Engineer: The target is a gene transfer agent protein from Alphaproteobacteria: MSVSRELQTAILNALVADAGVGALVGDRIYDGMPSNGQYPCITVGPTDSFNEDLACVDARTETVQLDVWSRDQGRMGPCKDICDAVKDALHLADITLTQHALIRIRTGGIRVFRDADGITAHGVVTVEADLEEING

The starting nanobody, numbered sequentially along its chain, is: QVQLVESGGGLVQPGGSLRLSCAASGFTFSDYPMTWVRQAPGKGPEWIAVIVGDKPNNFTDSTKGRFTISRDNAKNTLYLQMTSLKPEDTALYYCAKILYSFNEDGSSYRGPGTQVTVSS

The two are predicted to dock like this:
């Protein structure tokens, strides 16, 4: 049971529960891209530990990458709409962890580009959570 | 070993009601969001509603106010109460477990579905 896994699950639960995200991707929120995954969808991207040089204050920072995928003949607008819905959903997220208090959660960045196949738009949403461990 | 089995479908006249059930086994039911999805012939899947914990959310305007998702964690059962049924509600309805597990390789996350047909 790691805080990173627990946080990632809590973030995905918040997205699944959000009506704005659901209107755009339905239930297509995956732990990783399945072999016959449907578009548009959201998947969990690579997870990175936060750089300790940037987290030298008393708070632990966890970073989760979310990947947003859409196909509309290379148009990026639908992907941008989904990324915005993800940002909005996490602004209102009710996240409770077992051994940490959530200090702050925010979207650290959104980048959207066309994939090499020319038809898939790919959004990268970086989510940052500042956490404080509860002693005890 | 995850199993989801839907029941309660059938033929119903317009304006009628049905209650669909989804019996779950092979996982800790209360830990996972659950959803109902429908698929009409020749159409893509349509996501109807989700329940996270005890909080339902309806996503489709055409079913909002007519369809209600609920769960009974003591019975490991997910429900979809449908009222004011219309011919356009005709579809295969299936439940699905929202898959967030990092370690649940090869688990089934949807059932085979139950057919709902609305016609005179």
């Amino acid at each position: 049971m790691s805080v990173s896994r627990e946080l990632q699950t809590a973030i995905l639960n918040a997205l699944v529960a959000d009506a704005g995200v659901g209107a755009l991707v339905g239930d297509r929120i995956y732990d990783g891209m399945p072999s016959n995954g449907q578009y548009p969808c959201i998947t969990v991207g690579p997870t990175d530990s936060f750089n300790e040089d940037l987290a030298c204050v008393d708070a632990r920072t966890e970073t989760v990458q979310l990947d947003v995928w859409s196909r509309d003949q290379g148009r990026m607008g639908p992907c941008k709409d989904i990324c915005d819905a993800v940002k909005d959903a996490l602004h209102l997220a009710d996240i409770t962890l077992t051994q940490h208090a959530l200090i702050r959660i925010r979207t650290g960045g959104i980048r959207v580009f066309r994939d090499a196949d020319g038809i898939t738009a790919h959004g990268v949403v970086t989510v940052e959570a500042d956490l404080e461990e509860i002693n005890g | 070993q995850v199993q989801l089995v839907e029941s309660g479908g059938g033929l119903v006249q317009p304006g009628g009601s049905l209650r669909l059930s989804c019996a779950a086994s092979g996982f800790t039911f209360s830990d996972y969001p659950m959803t109902w999805v429908r698929q009409a012939p020749g159409k893509g899947p349509e996501w109807i509603a989700v329940i996270v914990g005890d909080k339902p959310n309806n996503f489709t305007d055409s079913t909002k106010g007519r369809f209600t998702i609920s769960r009974d964690n003591a019975k490991n059962t997910l429900y979809l109460q449908m009222t004011s049924l219309k011919p356009e509600d005709t579809a295969l309805y299936y439940c699905a477990k929202i898959l967030y597990s990092f370690n649940e390789d090869g688990s089934s996350y949807r059932g085979p579905g139950t057919q709902v047909t609305v016609s005179s």

Analyst: Structures and outcomes alike are computed rather than measured, with binding changes reflecting how a prediction model rates each interface.

Engineer: The first trial changes F to P at position 102, in the binder's CDR3. What happens?

Analyst: The start has no reliable placement on the target, so F102's contacts are unknown. Predicted affinity increases, and this becomes the running best. P102 rests against target loop residues D31, G32 and P34. Proline restricts the backbone, which may hold CDR3 in a suitable shape.

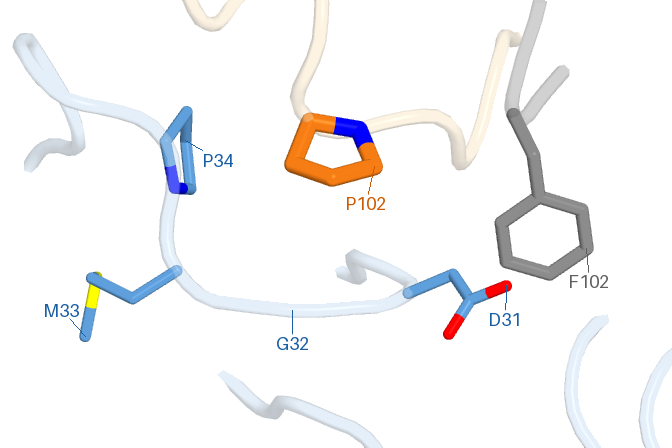
F to P at position 102, with the old side chain gray (overlaid on the new pose), the new one orange, and target D31, G32, M33 and P34 blue. In every panel, a dashed line is a polar contact in that particular model; the text follows the consensus of the predictions, so the two can differ.

Engineer: What about F to L at position 59, in CDR2, with G to Y at position 106, in CDR3?

Analyst: F59 touches target A19 and G22, while G106 makes no consistent contact. The pair is predicted to be neutral and is not kept. L59 touches only G22, and Y106 finds no steady partner. A smaller hydrophobic residue seems tolerable at 59 here, though neither edit is tested alone.

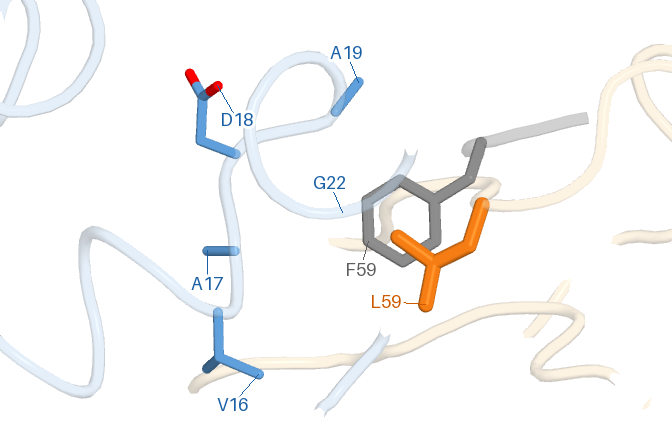
F to L at position 59, beside target V16 to A19 and G22.

Engineer: And L to I at position 99, in CDR3?

Analyst: L99 only grazes target I29. The edit is predicted to be beneficial and is carried forward. I99 also just grazes I29, but binder Y100 now lies against target V16. Isoleucine branches closer to the backbone, so it may help by positioning its neighbour.

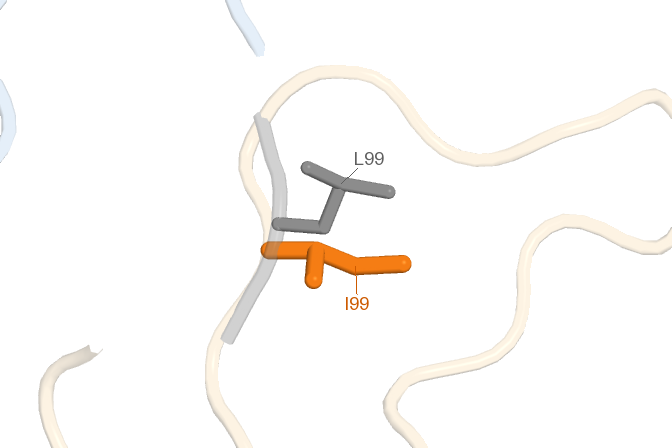
L to I at position 99, with no target residue close enough to draw.

Engineer: Next come N to P at position 58, in CDR2, and D to L at position 105, in CDR3.

Analyst: N58 brushes target A19, and D105 brushes target N36. Predicted affinity increases, so both edits join the running best. P58 still only brushes A19, while L105 settles against target Y30. Binder S108 loses its hydrogen bond to target D27. Leucine against an aromatic ring plausibly helps, but this trial cannot divide the credit.

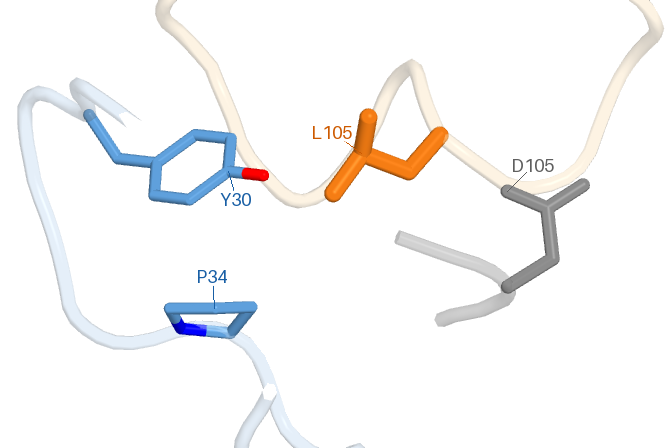
D to L at position 105, near target Y30 and P34, with the old binder overlaid on the new pose.

Engineer: What does S to D at position 101, in CDR3, do?

Analyst: S101 makes marginal contact with target D31. Aspartate is predicted to be beneficial and is kept. It puts a negative charge close to the negative D31, which would ordinarily be unfavorable, so the contacts do not explain the gain.

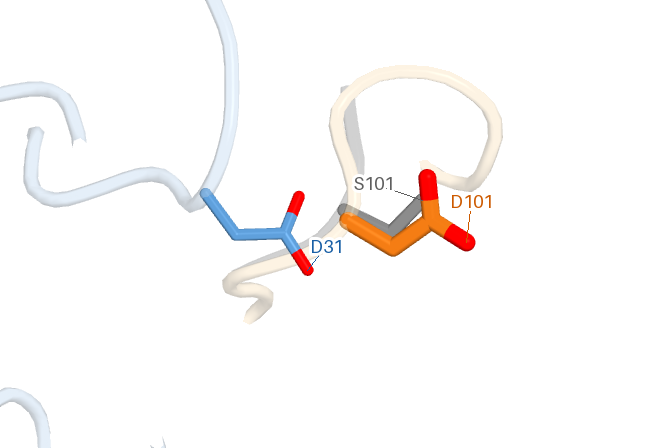
S to D at position 101, beside target D31.

Engineer: How about F to R at position 59 with L to D at position 105?

Analyst: F59 now covers target A17, D18, A19 and G22, and L105 meets target Y30 and P34. Predicted affinity decreases sharply, and neither edit is kept. R59 hydrogen-bonds to the backbone of target V16, while D105 has no lasting contact. Binder V52 gains contact with target A17, binder P102 with target Y30, and binder D101 is no longer close to D31. Lost hydrophobic packing probably outweighs these changes, though either edit could be responsible.

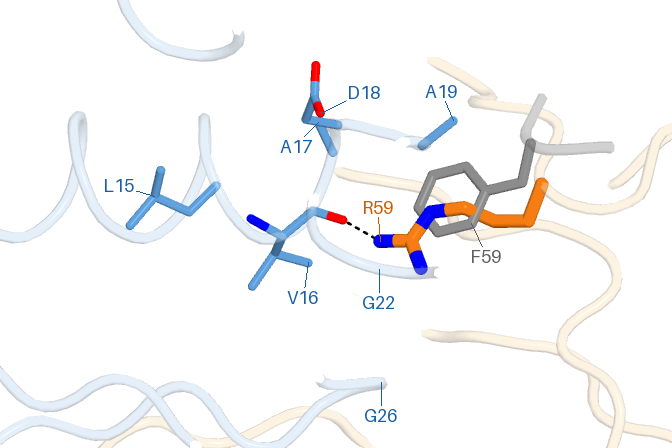
F to R at position 59, with target L15 to A19, G22 and G26.

Engineer: What follows from Y to W at position 100, in CDR3?

Analyst: Y100 lies along target helix residues L12, N13 and V16. It hydrogen-bonds to the backbones of L12 and N13 and to N13's side chain, and its own backbone bonds to that of target D31. Tryptophan is predicted to be strongly deleterious, so tyrosine stays.

W100 retains the L12 and N13 packing and the D31 bond, but loses V16 and the hydrogen bonds to the helix. Binder P102 gains contact with D31, while binder D101 is no longer near it. The larger ring probably cannot replace tyrosine's hydroxyl.

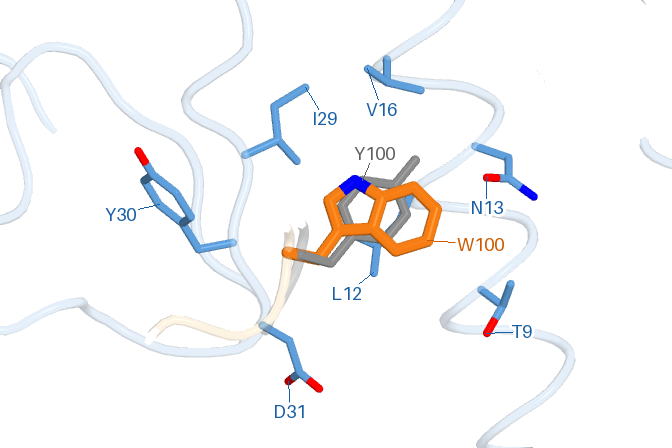
Y to W at position 100, among target residues including L12, N13, V16 and D31.

Engineer: And Y to G at position 100?

Analyst: This replaces the same tyrosine, which bridges the target helix and D31. Predicted affinity decreases greatly, and the edit is dropped. The binder no longer has a dependable pose, probably because glycine offers the helix no side chain and loosens the loop.

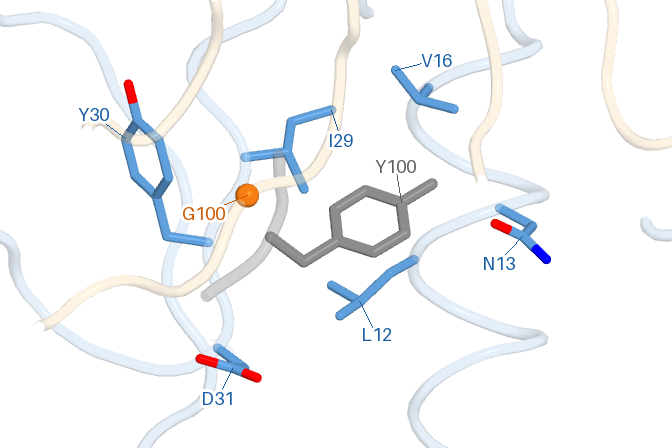
Y to G at position 100, overlaid on the earlier pose near target L12, N13, V16 and D31.

Engineer: What about I to F at position 98, in CDR3?

Analyst: I98 sits against target V16. The edit is predicted to be highly deleterious, leaving the running best unchanged. The variant's placement is uncertain, so its contacts cannot be read. The space beside V16 may be too tight for an aromatic ring.

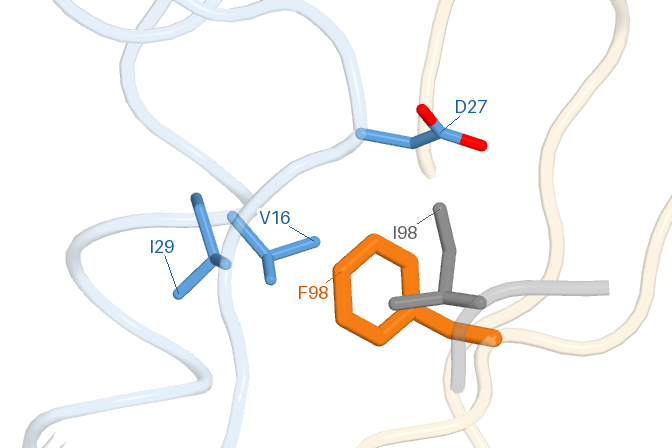
I to F at position 98, with target V16, D27 and I29.

Engineer: In CDR2, how does V to P at position 50 fare?

Analyst: V50 touches target helix residues V16 and A17. Predicted affinity decreases steeply, so valine remains. No convincing pose emerges. Proline lacks a backbone amide hydrogen and may distort the binder strand that presents this position.

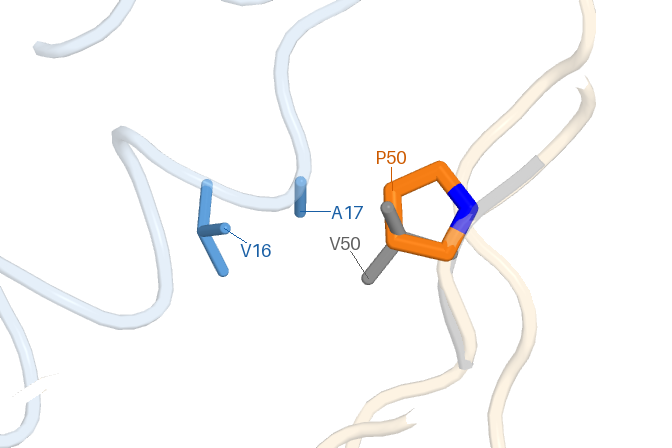
V to P at position 50, overlaid on the earlier pose beside target V16 and A17.

Engineer: What happens with D to G at position 101?

Analyst: D101 sits near the like charge of target D31. Glycine is predicted to be strongly deleterious and is not adopted. Although the apparent repulsion is removed, the binder's placement becomes unreliable. Both serine and aspartate support a pose, so glycine may make CDR3 too flexible.

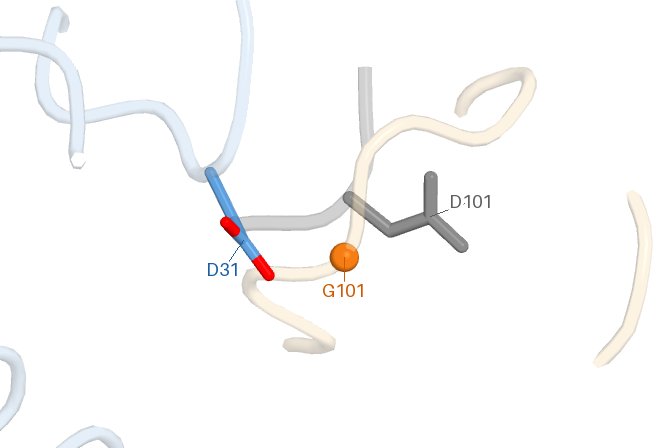
D to G at position 101, beside target D31.

Engineer: And V to W at position 50?

Analyst: Valine again starts against target V16 and A17. There is a large decrease in predicted affinity, and the edit is discarded. The model cannot place this variant with confidence. Tryptophan is probably too bulky for a site so close to the helix.

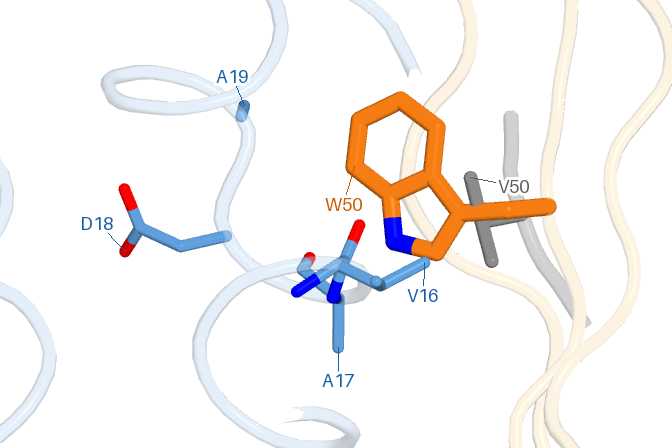
V to W at position 50, with target V16 to A19.

Engineer: What does L to F at position 105 give?

Analyst: L105 contacts target Y30 and P34. Phenylalanine is predicted to be very deleterious, so leucine stays. F105 keeps Y30 but loses P34, suggesting that a flat ring fits this spot less well than a branched side chain.

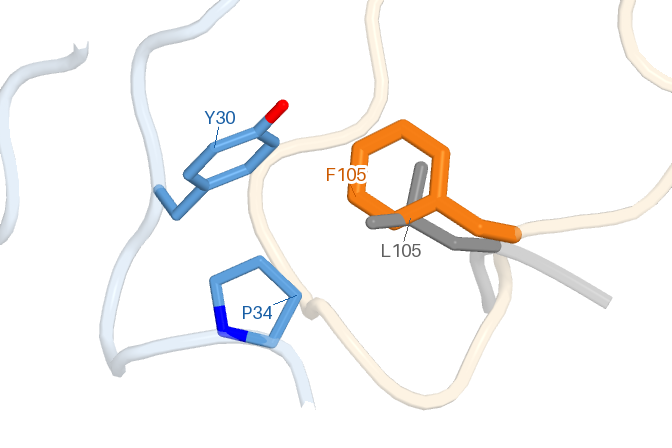
L to F at position 105, beside target Y30 and P34.

Engineer: How about N to L at position 57, in CDR2?

Analyst: N57 rests on target A17. Predicted affinity decreases substantially, and the running best stands. L57 still touches A17, but the pose shifts and binder F59 loses target A17, D18 and A19. The cost seems to come from disturbing that nearby packing.

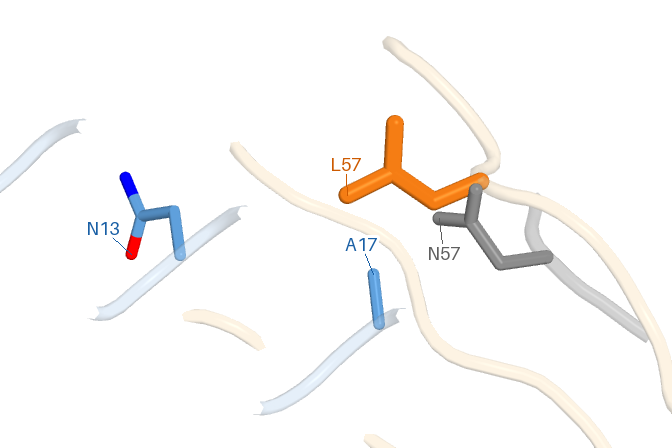
N to L at position 57, with target N13 and A17.

Engineer: What about P to L at position 33, in CDR1, with F to E at position 59?

Analyst: Binder P33 just reaches target N13, while F59 covers target A17 to A19 and G22. Together the edits are predicted to be severely deleterious, and neither is kept. No trustworthy pose remains. Glutamate may be ill suited to small nonpolar residues beside the acidic D18, but losing the proline could also matter.

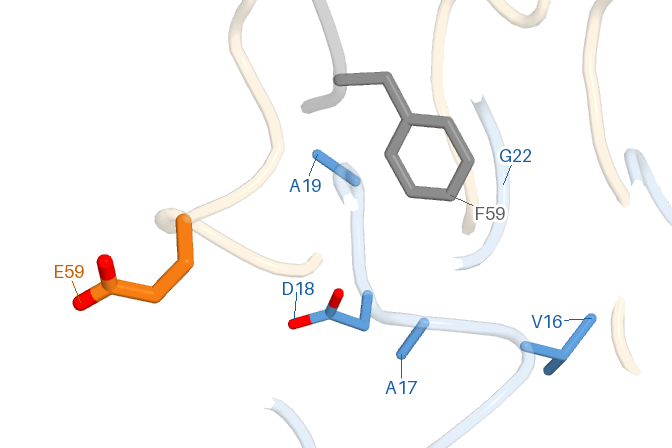
F to E at position 59, overlaid on the earlier pose near target V16 to A19 and G22.

Engineer: And Y to Q at position 100?

Analyst: Y100 supplies both packing and hydrogen bonds around target L12 and N13. With glutamine, predicted affinity decreases sharply, so it is not retained. The pose is again uncertain. Glutamine can form hydrogen bonds and tryptophan is aromatic, yet neither substitutes, suggesting that the site needs tyrosine's ring and hydroxyl together.

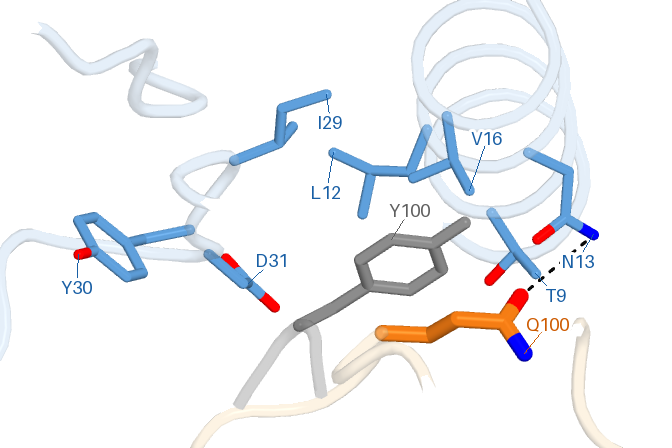
Y to Q at position 100, among target residues including L12, N13, V16 and D31.

Engineer: Which design is best overall?

Analyst: The one from the fifth trial, carrying P58, I99, D101, P102 and L105. Its predicted affinity is far above the start's, and its modelled interface is confident. Its sequence is: QVQLVESGGGLVQPGGSLRLSCAASGFTFSDYPMTWVRQAPGKGPEWIAVIVGDKPNPFTDSTKGRFTISRDNAKNTLYLQMTSLKPEDTALYYCAKIIYDPNELGSSYRGPGTQVTVSS

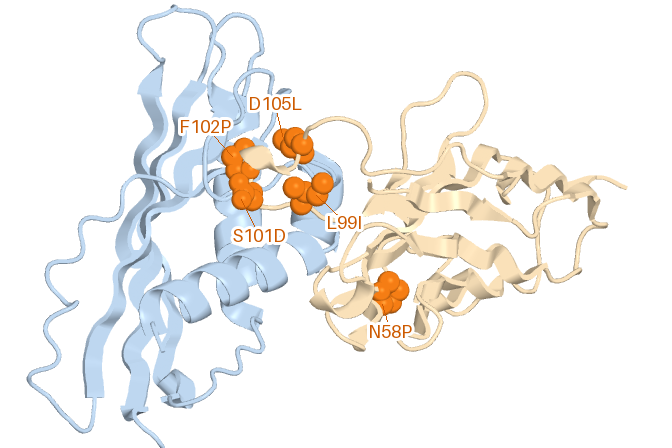
The whole final complex, with the target pale blue, the binder pale orange and side chains that differ from the start as orange spheres.

Engineer: What does this target want from a binder?

Analyst: The predictions favor tyrosine at binder position 100, linking target L12, N13 and V16 to the backbone of D31. They favor compact aliphatic side chains around it: V50 and I98 against target V16, and L105 against target Y30 and P34. Proline suits position 102, lying along target G32 to P34.

In CDR2, they favor asparagine at 57 and a hydrophobic residue at 59, where phenylalanine covers target A17 to A19 and G22. Binder V52 meets target N13, and framework W47 meets target G26 and D27, though neither is varied. I99 and D101 are preferred for reasons their direct contacts do not reveal.

The predictions argue against replacing Y100, against aromatic bulk at 50, 98 or 105, and against proline at 50, leucine at 57 or glycine at 101. Charge at 59 or 105 also looks unfavorable, although that evidence comes only from paired edits.